The starting design is a 73-residue minibinder whose two helices, joined by a loop, lie along a long helix of the target, a bacteriophage SP-beta YorD domain-containing protein from Paenibacillus.

Target, possibly one domain of the protein: MYKHYIRVDTEGNVIRAFSDAFEQPEPGDLLVTEDGGRHFNLDLWYNGVIPRWHVEGDDLVERTDVELAALWEQYQADHAPQLTEVETLQLALADTYEQLLTAQGDATSAQVALADLYELTLTLQADMVALKGGVS

Starting binder: SESEERERRRRSLMREIRIAIARILLLIAYLKGQYREARRRGDHREAQEIAGMIDAALDLLEINQRMLEELMQ

Structure prediction before any mutation:
Amino acid sequence: MYKHYIRVDTEGNVIRAFSDAFEQPEPGDLLVTEDGGRHFNLDLWYNGVIPRWHVEGDDLVERTDVELAALWEQYQADHAPQLTEVETLQLALADTYEQLLTAQGDATSAQVALADLYELTLTLQADMVALKGGVS
Amino acid sequence: SESEERERRRRSLMREIRIAIARILLLIAYLKGQYREARRRGDHREAQEIAGMIDAALDLLEINQRMLEELMQ
Repeated sequence: MYKHYIRVDTEGNVIRAFSDAFEQPEPGDLLVTEDGGRHFNLDLWYNGVIPRWHVEGDDLVERTDVELAALWEQYQADHAPQLTEVETLQLALADTYEQLLTAQGDATSAQVALADLYELTLTLQADMVALKGGVS
Repeated sequence: SESEERERRRRSLMREIRIAIARILLLIAYLKGQYREARRRGDHREAQEIAGMIDAALDLLEINQRMLEELMQ
């Protein structure tokens, strides 16, 4: 008969779970089970980084699959390489600049660039309309 | 999920619009240089044609800026 404890971060996410068969609790650790087995195996992590469990008041609560997926999406957005977006912009600017320089002041090449940007703008408008209407 | 896919598409679309805005701004800078040169040569017909292209590029810029603002809401 062993006591089971959890350790939480400042947001109440469970970051450690253990039995007093192997470790002693520290101040701030929360008692979850008084009469547990020797081992306390709680699956703590979704995709290695997202806490599956958190504390709400005195309750140990497992996040739903929907909640975990939302947290994972946010984690990816927060840790996505900002360089990928900057690199894409730099390549597009370099390509456009080289087209204009190669034209050597040729008005026909500038008209082609303008026409391409017009067609791109129409495509982006259509994509935006599709995004707004695509819920159903 | 469909909600998560829609949000991913929204972010991708915002990125594409930002790229389009950057390309339009570069075209405008180039056209302003060409306009100045045409005026220096006294080629009033070429200068007028370039001014028309600058006007069209400014219209595209405004459209893309409005689309970006709508997606940011």

Binder residues including L13, L27, M53, L60 and M67 form a greasy stripe against the target, roughly from A110 to M128. Every structure here is computed, and each effect on binding reflects a model's judgment of the interface, not a measurement. Each candidate is compared with the template, the best design so far.

## Candidate 1: L60Y

L60, on the binder's second helix, rests against target L117, Y118 and T121. With tyrosine there, the design ranks worse. The ring touches target L114 and Y118 but gives up L117 and T121, suggesting that it is too bulky for leucine's seat.

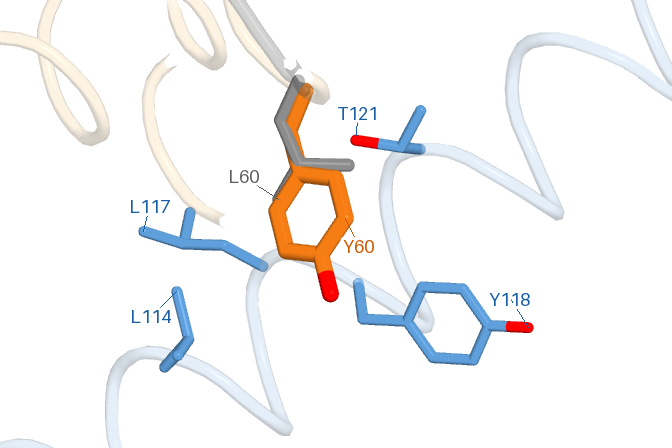
L60Y beside target L114, L117, Y118 and T121, with the old side chain gray, the new one orange and the target blue. Here and below, any dashes link polar atoms that lie close in one sampled model; a bond that most other predictions lack is treated as absent in the text.

## Candidate 2: L13R

On the first helix, L13 lies against target D127 and M128. Arginine ranks far worse, and the binder can no longer be placed reliably. A positive charge might seem to suit D127, but losing hydrophobic packing against M128 probably matters more.

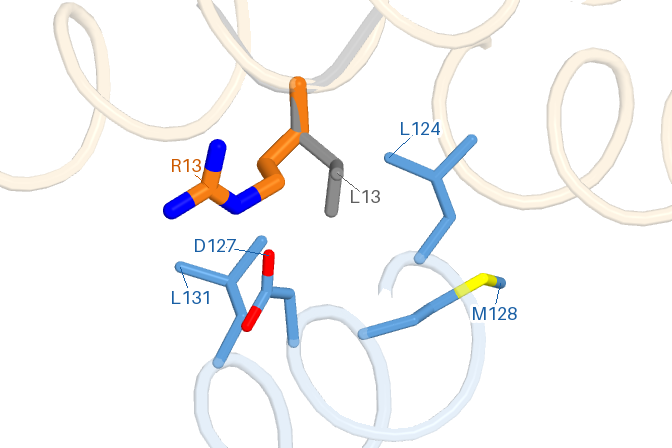
L13R laid onto the template's pose, near target L124, D127, M128 and L131.

## Candidate 3: L13K and A22V

Lysine replaces the same leucine beside target D127 and M128, while valine replaces A22, which has no stable partner. The pair ranks far worse, with no dependable pose. This fits a dislike of charge at position 13, though A22V could contribute.

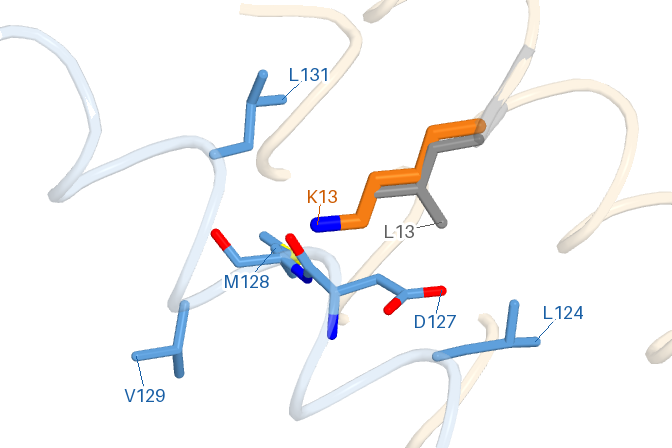
L13K laid onto the template's pose, near target D127, M128 and L131.

## Candidate 4: L26Y, I63L and M67E

L26 makes no steady contact, I63 touches target T121 and Q125, and M67 covers target L124, Q125 and M128. Changing all three ranks far worse and leaves the pose uncertain. Burying glutamate among greasy side chains is a plausible cause, but it is not tested alone.

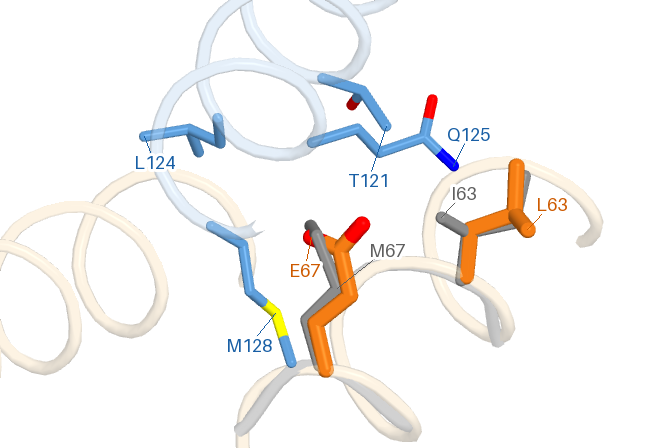
M67E and I63L with target T121, L124, Q125 and M128.

## Candidate 5: R6A, L13A and Y30Q

R6 hydrogen-bonds to the backbone of target L131 and touches V135, L13 meets target D127 and M128, and Y30 grazes target D106 and A110. This candidate ranks worse. A6 and Q30 have no stable contacts, and A13 only brushes target L131, so the first helix has probably lost useful packing.

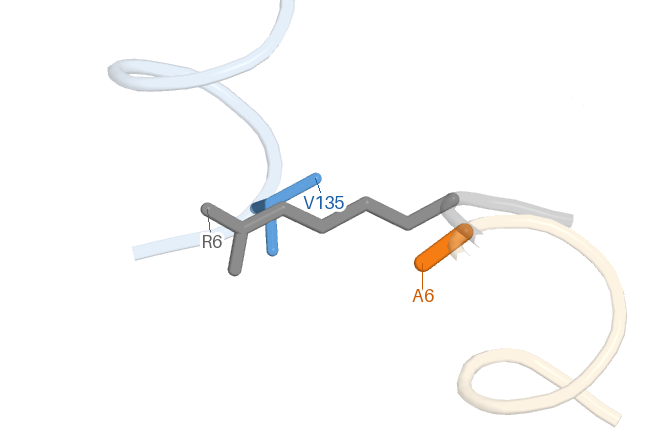
R6A near target V135.

## Candidate 6: D43F and E49R

Neither D43, in the binder's loop, nor E49, on its second helix, consistently reaches the target. Replacing them ranks better, and both changes enter the template.

F43 settles against target T96, Q99 and L100, while R49 touches target A107 and hydrogen-bonds to T108 and Q111. Extending the interface along the target helix likely helps, though the two contributions are not separated here.

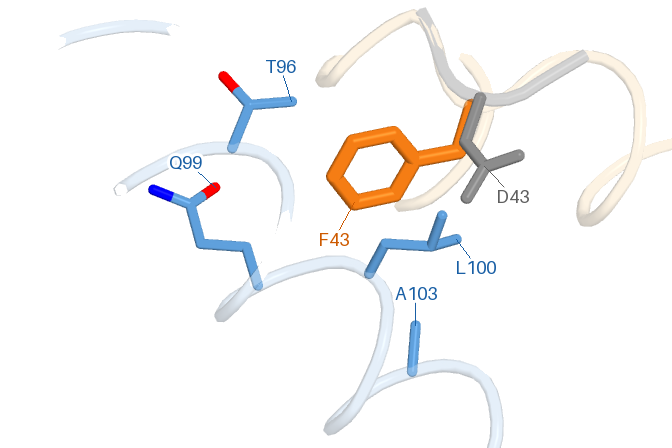
D43F with target T96, Q99, L100 and A103.

## Candidate 7: I50F

I50, on the second helix, only just reaches target A107. Phenylalanine ranks better and is carried forward. Its ring lies against target D106 and A107, and binder E46 gains contact with target L100 and a hydrogen bond to Q104. The larger side chain seems to fill room left by the target's small alanine.

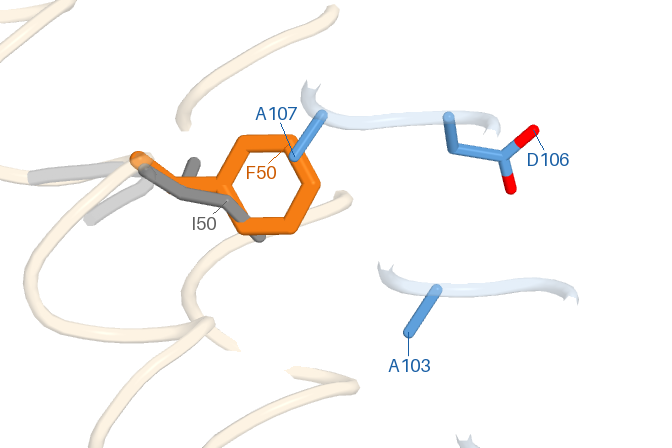
I50F with target A103, D106 and A107.

## Candidate 8: R9Y, L58F and D59N

R9 touches target L131. L58 leans on R38 in a target loop, and D59 forms a salt bridge with that arginine. The ranking is essentially unchanged, so the template stays. Y9 still meets L131, while F58 and N59 let go of R38, suggesting that those contacts are dispensable or their loss is offset.

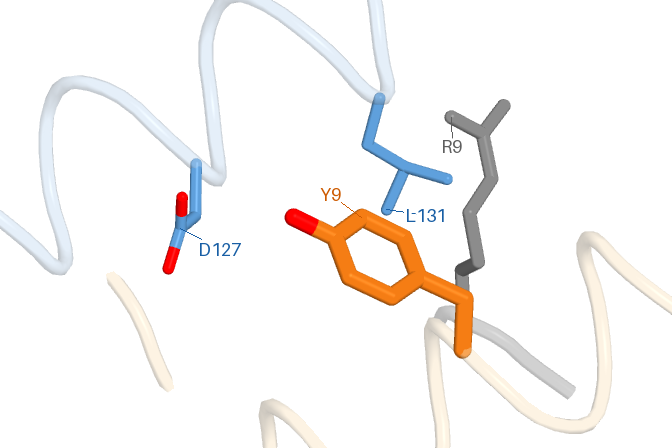
R9Y with target D127 and L131.

## Candidate 9: F43D and L60I

F43 sits on target T96, Q99 and L100, and L60 on target L117, Y118 and T121. Together these changes rank worse. The pose shifts, D43 finds no partner, and binder Y35 leaves target F22 and E23. Since I60 keeps leucine's contacts, the missing ring is the likelier cause.

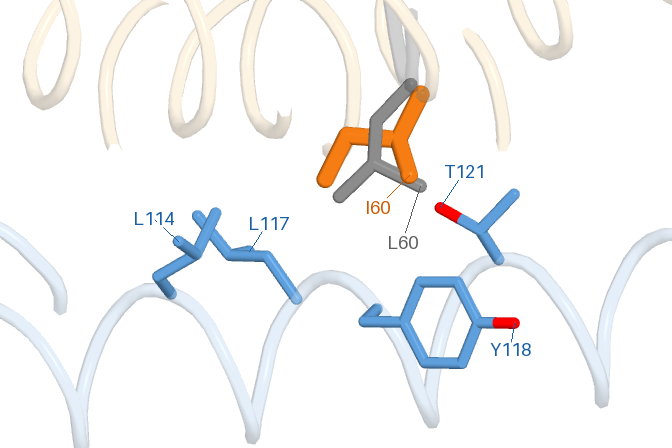
L60I with target L114, L117, Y118 and T121.

## Candidate 10: R49F

In the current template, R49 lies against target A107. A phenylalanine in its place ranks worse. It keeps that contact, but binder E46 loses its packing against target A103 and Q104. A rigid ring may suit this partly polar edge less well than flexible arginine.

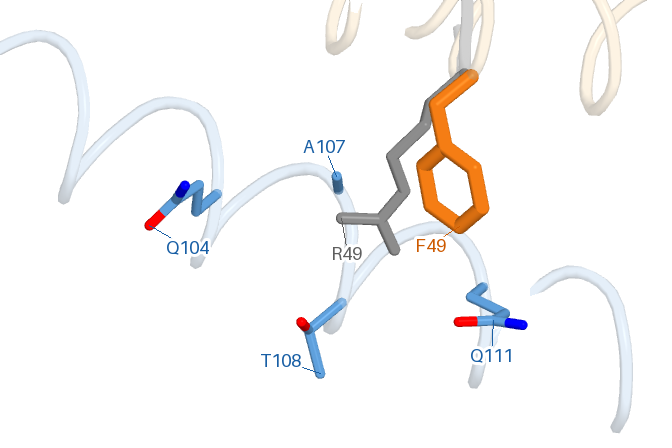
R49F with target Q104, A107, T108 and Q111.

## Candidate 11: E46A and N64Y

E46 touches target L100 and A103 and hydrogen-bonds to Q104, while N64 hydrogen-bonds to target T121. The result ranks far worse, without a trustworthy pose. Alanine may remove needed packing, tyrosine may crowd the middle of the interface, or both.

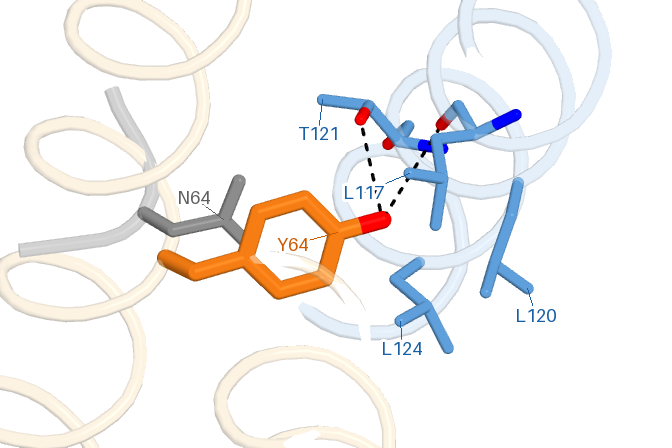
N64Y with target L117, L120, T121 and L124.

## Candidate 12: L13M, F43G and R49K

L13 meets target L124, D127 and M128, F43 covers the patch around target L100, and R49 touches target A107. This combination ranks far worse, and no reliable placement emerges. Trading a ring for glycine is the most drastic change chemically, but the two milder ones cannot be cleared.

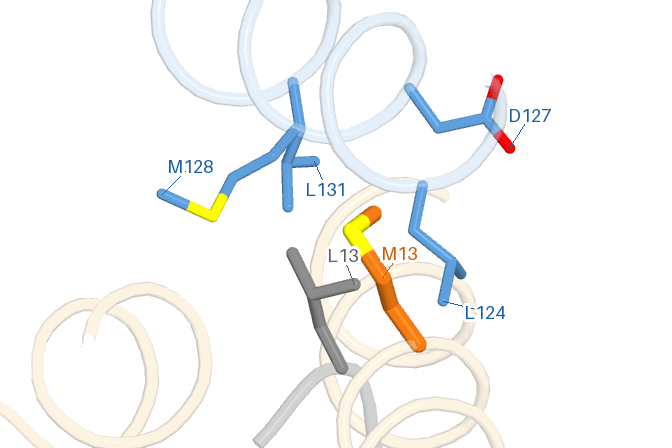
L13M with target L124, D127, M128 and L131.

## Candidate 13: I17V, L58E and E70Y

I17 contacts target L124, L58 contacts target R38, and E70 touches target M128 while pairing with the charge of K132. The candidate ranks far worse. V17 scarcely reaches L124, E58 has no steady partner, and Y70 keeps the packing without the salt bridge. Several losses probably add up.

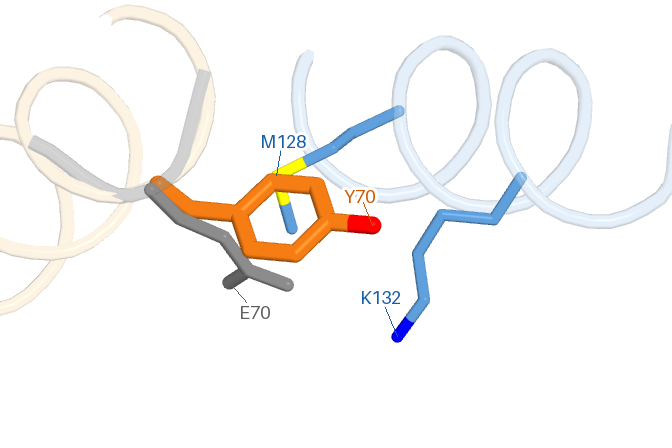
E70Y with target M128 and K132.

## Candidate 14: Y30F

Y30, on the first helix, skims target D106 and A110. Removing its hydroxyl leaves the ranking about level, and the change is not kept. F30 still grazes A110, so the hydroxyl appears to add little.

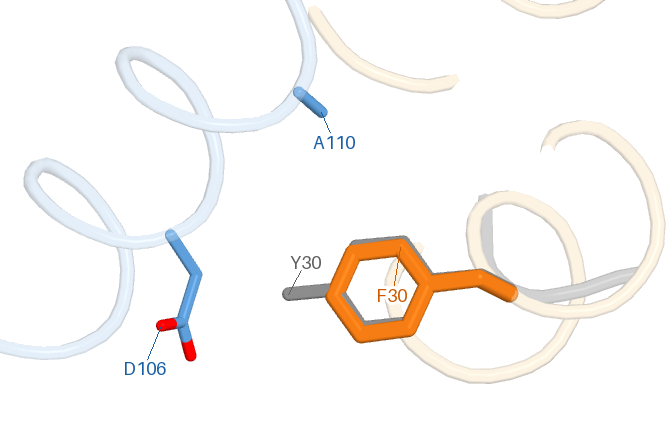
Y30F with target D106 and A110.

## Candidate 15: F43Q

Here the only change is to the loop phenylalanine that covers target T96, Q99 and L100. Glutamine ranks far worse. It makes no lasting contact, and the binder shifts, bringing its L26 against target L93 and T96 and pulling its Y35 off target F22 and E23. The ring likely holds the binder in register along the helix.

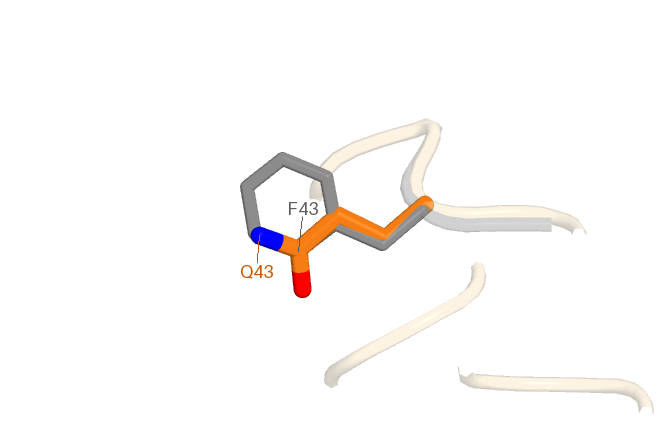
F43Q, with the old binder laid onto the new pose and no target residue close enough to draw.

## Candidate 16: A20I and L60Y

A20 lightly touches target L120 and L124, and L60 sits against target L117, Y118 and T121. The double change ranks worse. I20 now packs against target L117, L120 and L124, but Y60 again trades L117 and T121 for L114. Any benefit from isoleucine seems too small to offset the tyrosine.

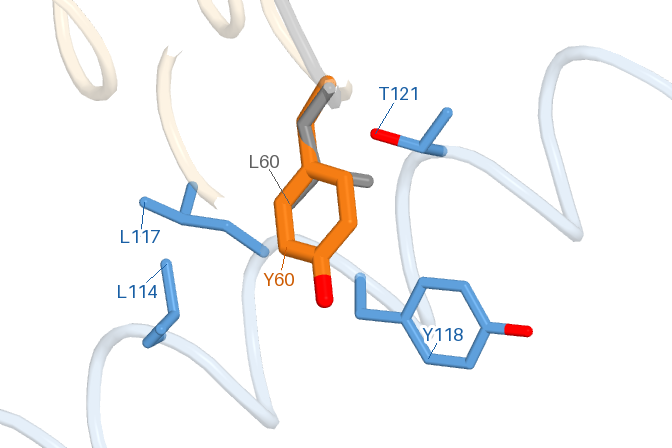
L60Y with target L114, L117, Y118 and T121.

## Candidate 17: L27I

L27, on the first helix, spans target A113, L114 and L117. Its isomer ranks worse. I27 reaches only L117, and binder A56 loses target L114. Isoleucine branches closer to the backbone, so shape probably matters here as well as greasiness.

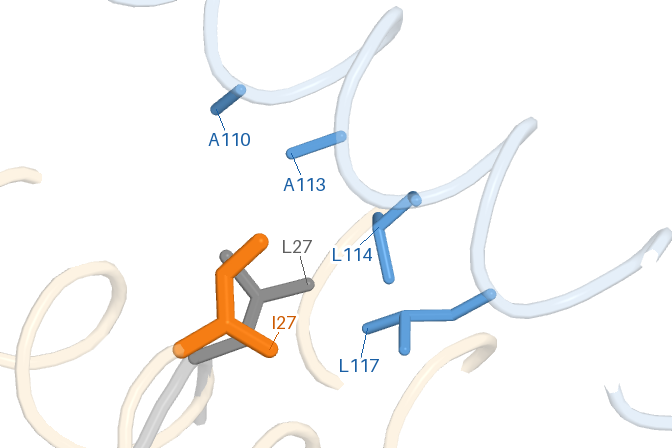
L27I with target A110, A113, L114 and L117.

## Candidate 18: A51S

A51, on the second helix, rests on F22 in a target loop. Serine ranks about the same, leaving the template as it is. The contact with F22 becomes marginal, which suggests it carries little weight.

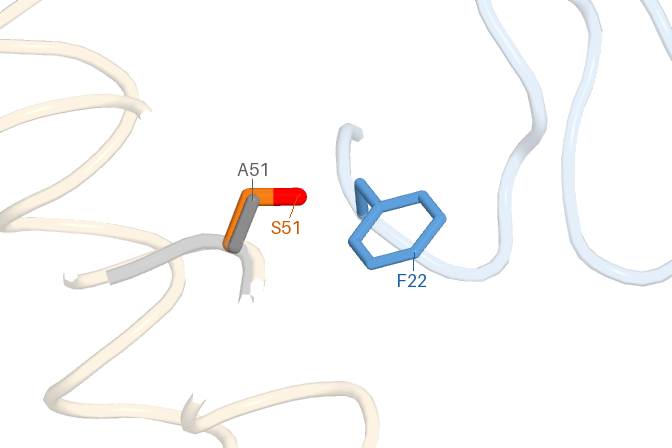
A51S beside target F22.

## Candidate 19: R6Y, E16R and E46I

R6 hydrogen-bonds to the backbone of target L131, and E16 touches target L124 close to the like charge of D127. E46 lies on target L100, A103 and Q104, hydrogen-bonding to the last. The trio ranks better and becomes the template.

Y6 packs against L131, binder R16 forms a salt bridge with D127, and I46 keeps glutamate's neighbors without the hydrogen bond. Turning repulsion into attraction and putting a greasy side chain beside L100 are both plausible gains, though no change is isolated.

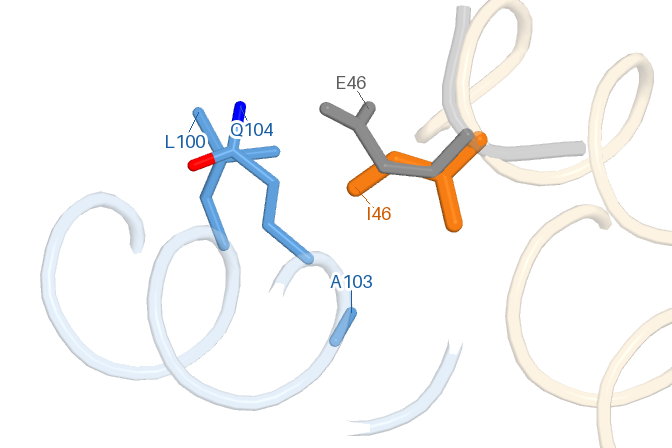
E46I with target L100, A103 and Q104.

## What the target wants

Candidate 19 is the best design overall. It carries R6Y, E16R, D43F, E46I, E49R and I50F, ranks far better than the start, and has a confidently predicted interface.

Final binder: SESEEYERRRRSLMRRIRIAIARILLLIAYLKGQYREARRRGFHRIAQRFAGMIDAALDLLEINQRMLEELMQ

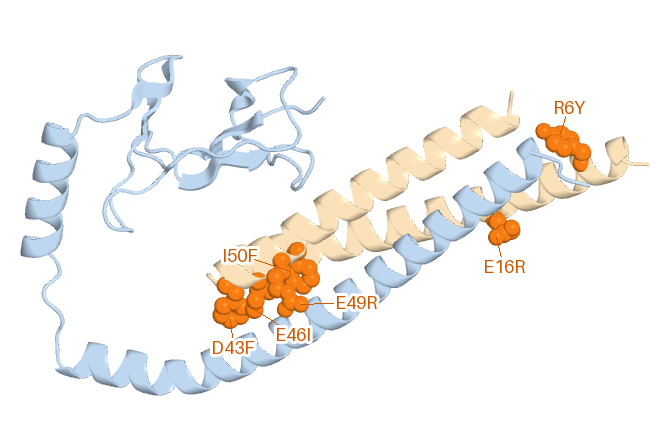
The final complex, with the target pale blue, the binder pale orange and side chains that differ from the start as orange spheres.

The predictions favor a long, closely fitted hydrophobic stripe along the target helix. Leucine suits binder position 13, against target M128, and positions 27 and 60, around target L117. Phenylalanine at 43 extends the stripe to target L100, and another at 50 fills the space by target A107.

Along the edges, they favor arginine over phenylalanine at binder position 49. Support for binder Y6, I46 and R16, the last opposite target D127, comes only from combined changes, as does the case for keeping binder I17, N64, M67 and E70. The binder's Y30 hydroxyl and the contact made by its A51 appear to matter little.

The predictions argue against a positive charge at binder position 13, isoleucine at 27, tyrosine at 60, and a polar replacement for the ring at 43.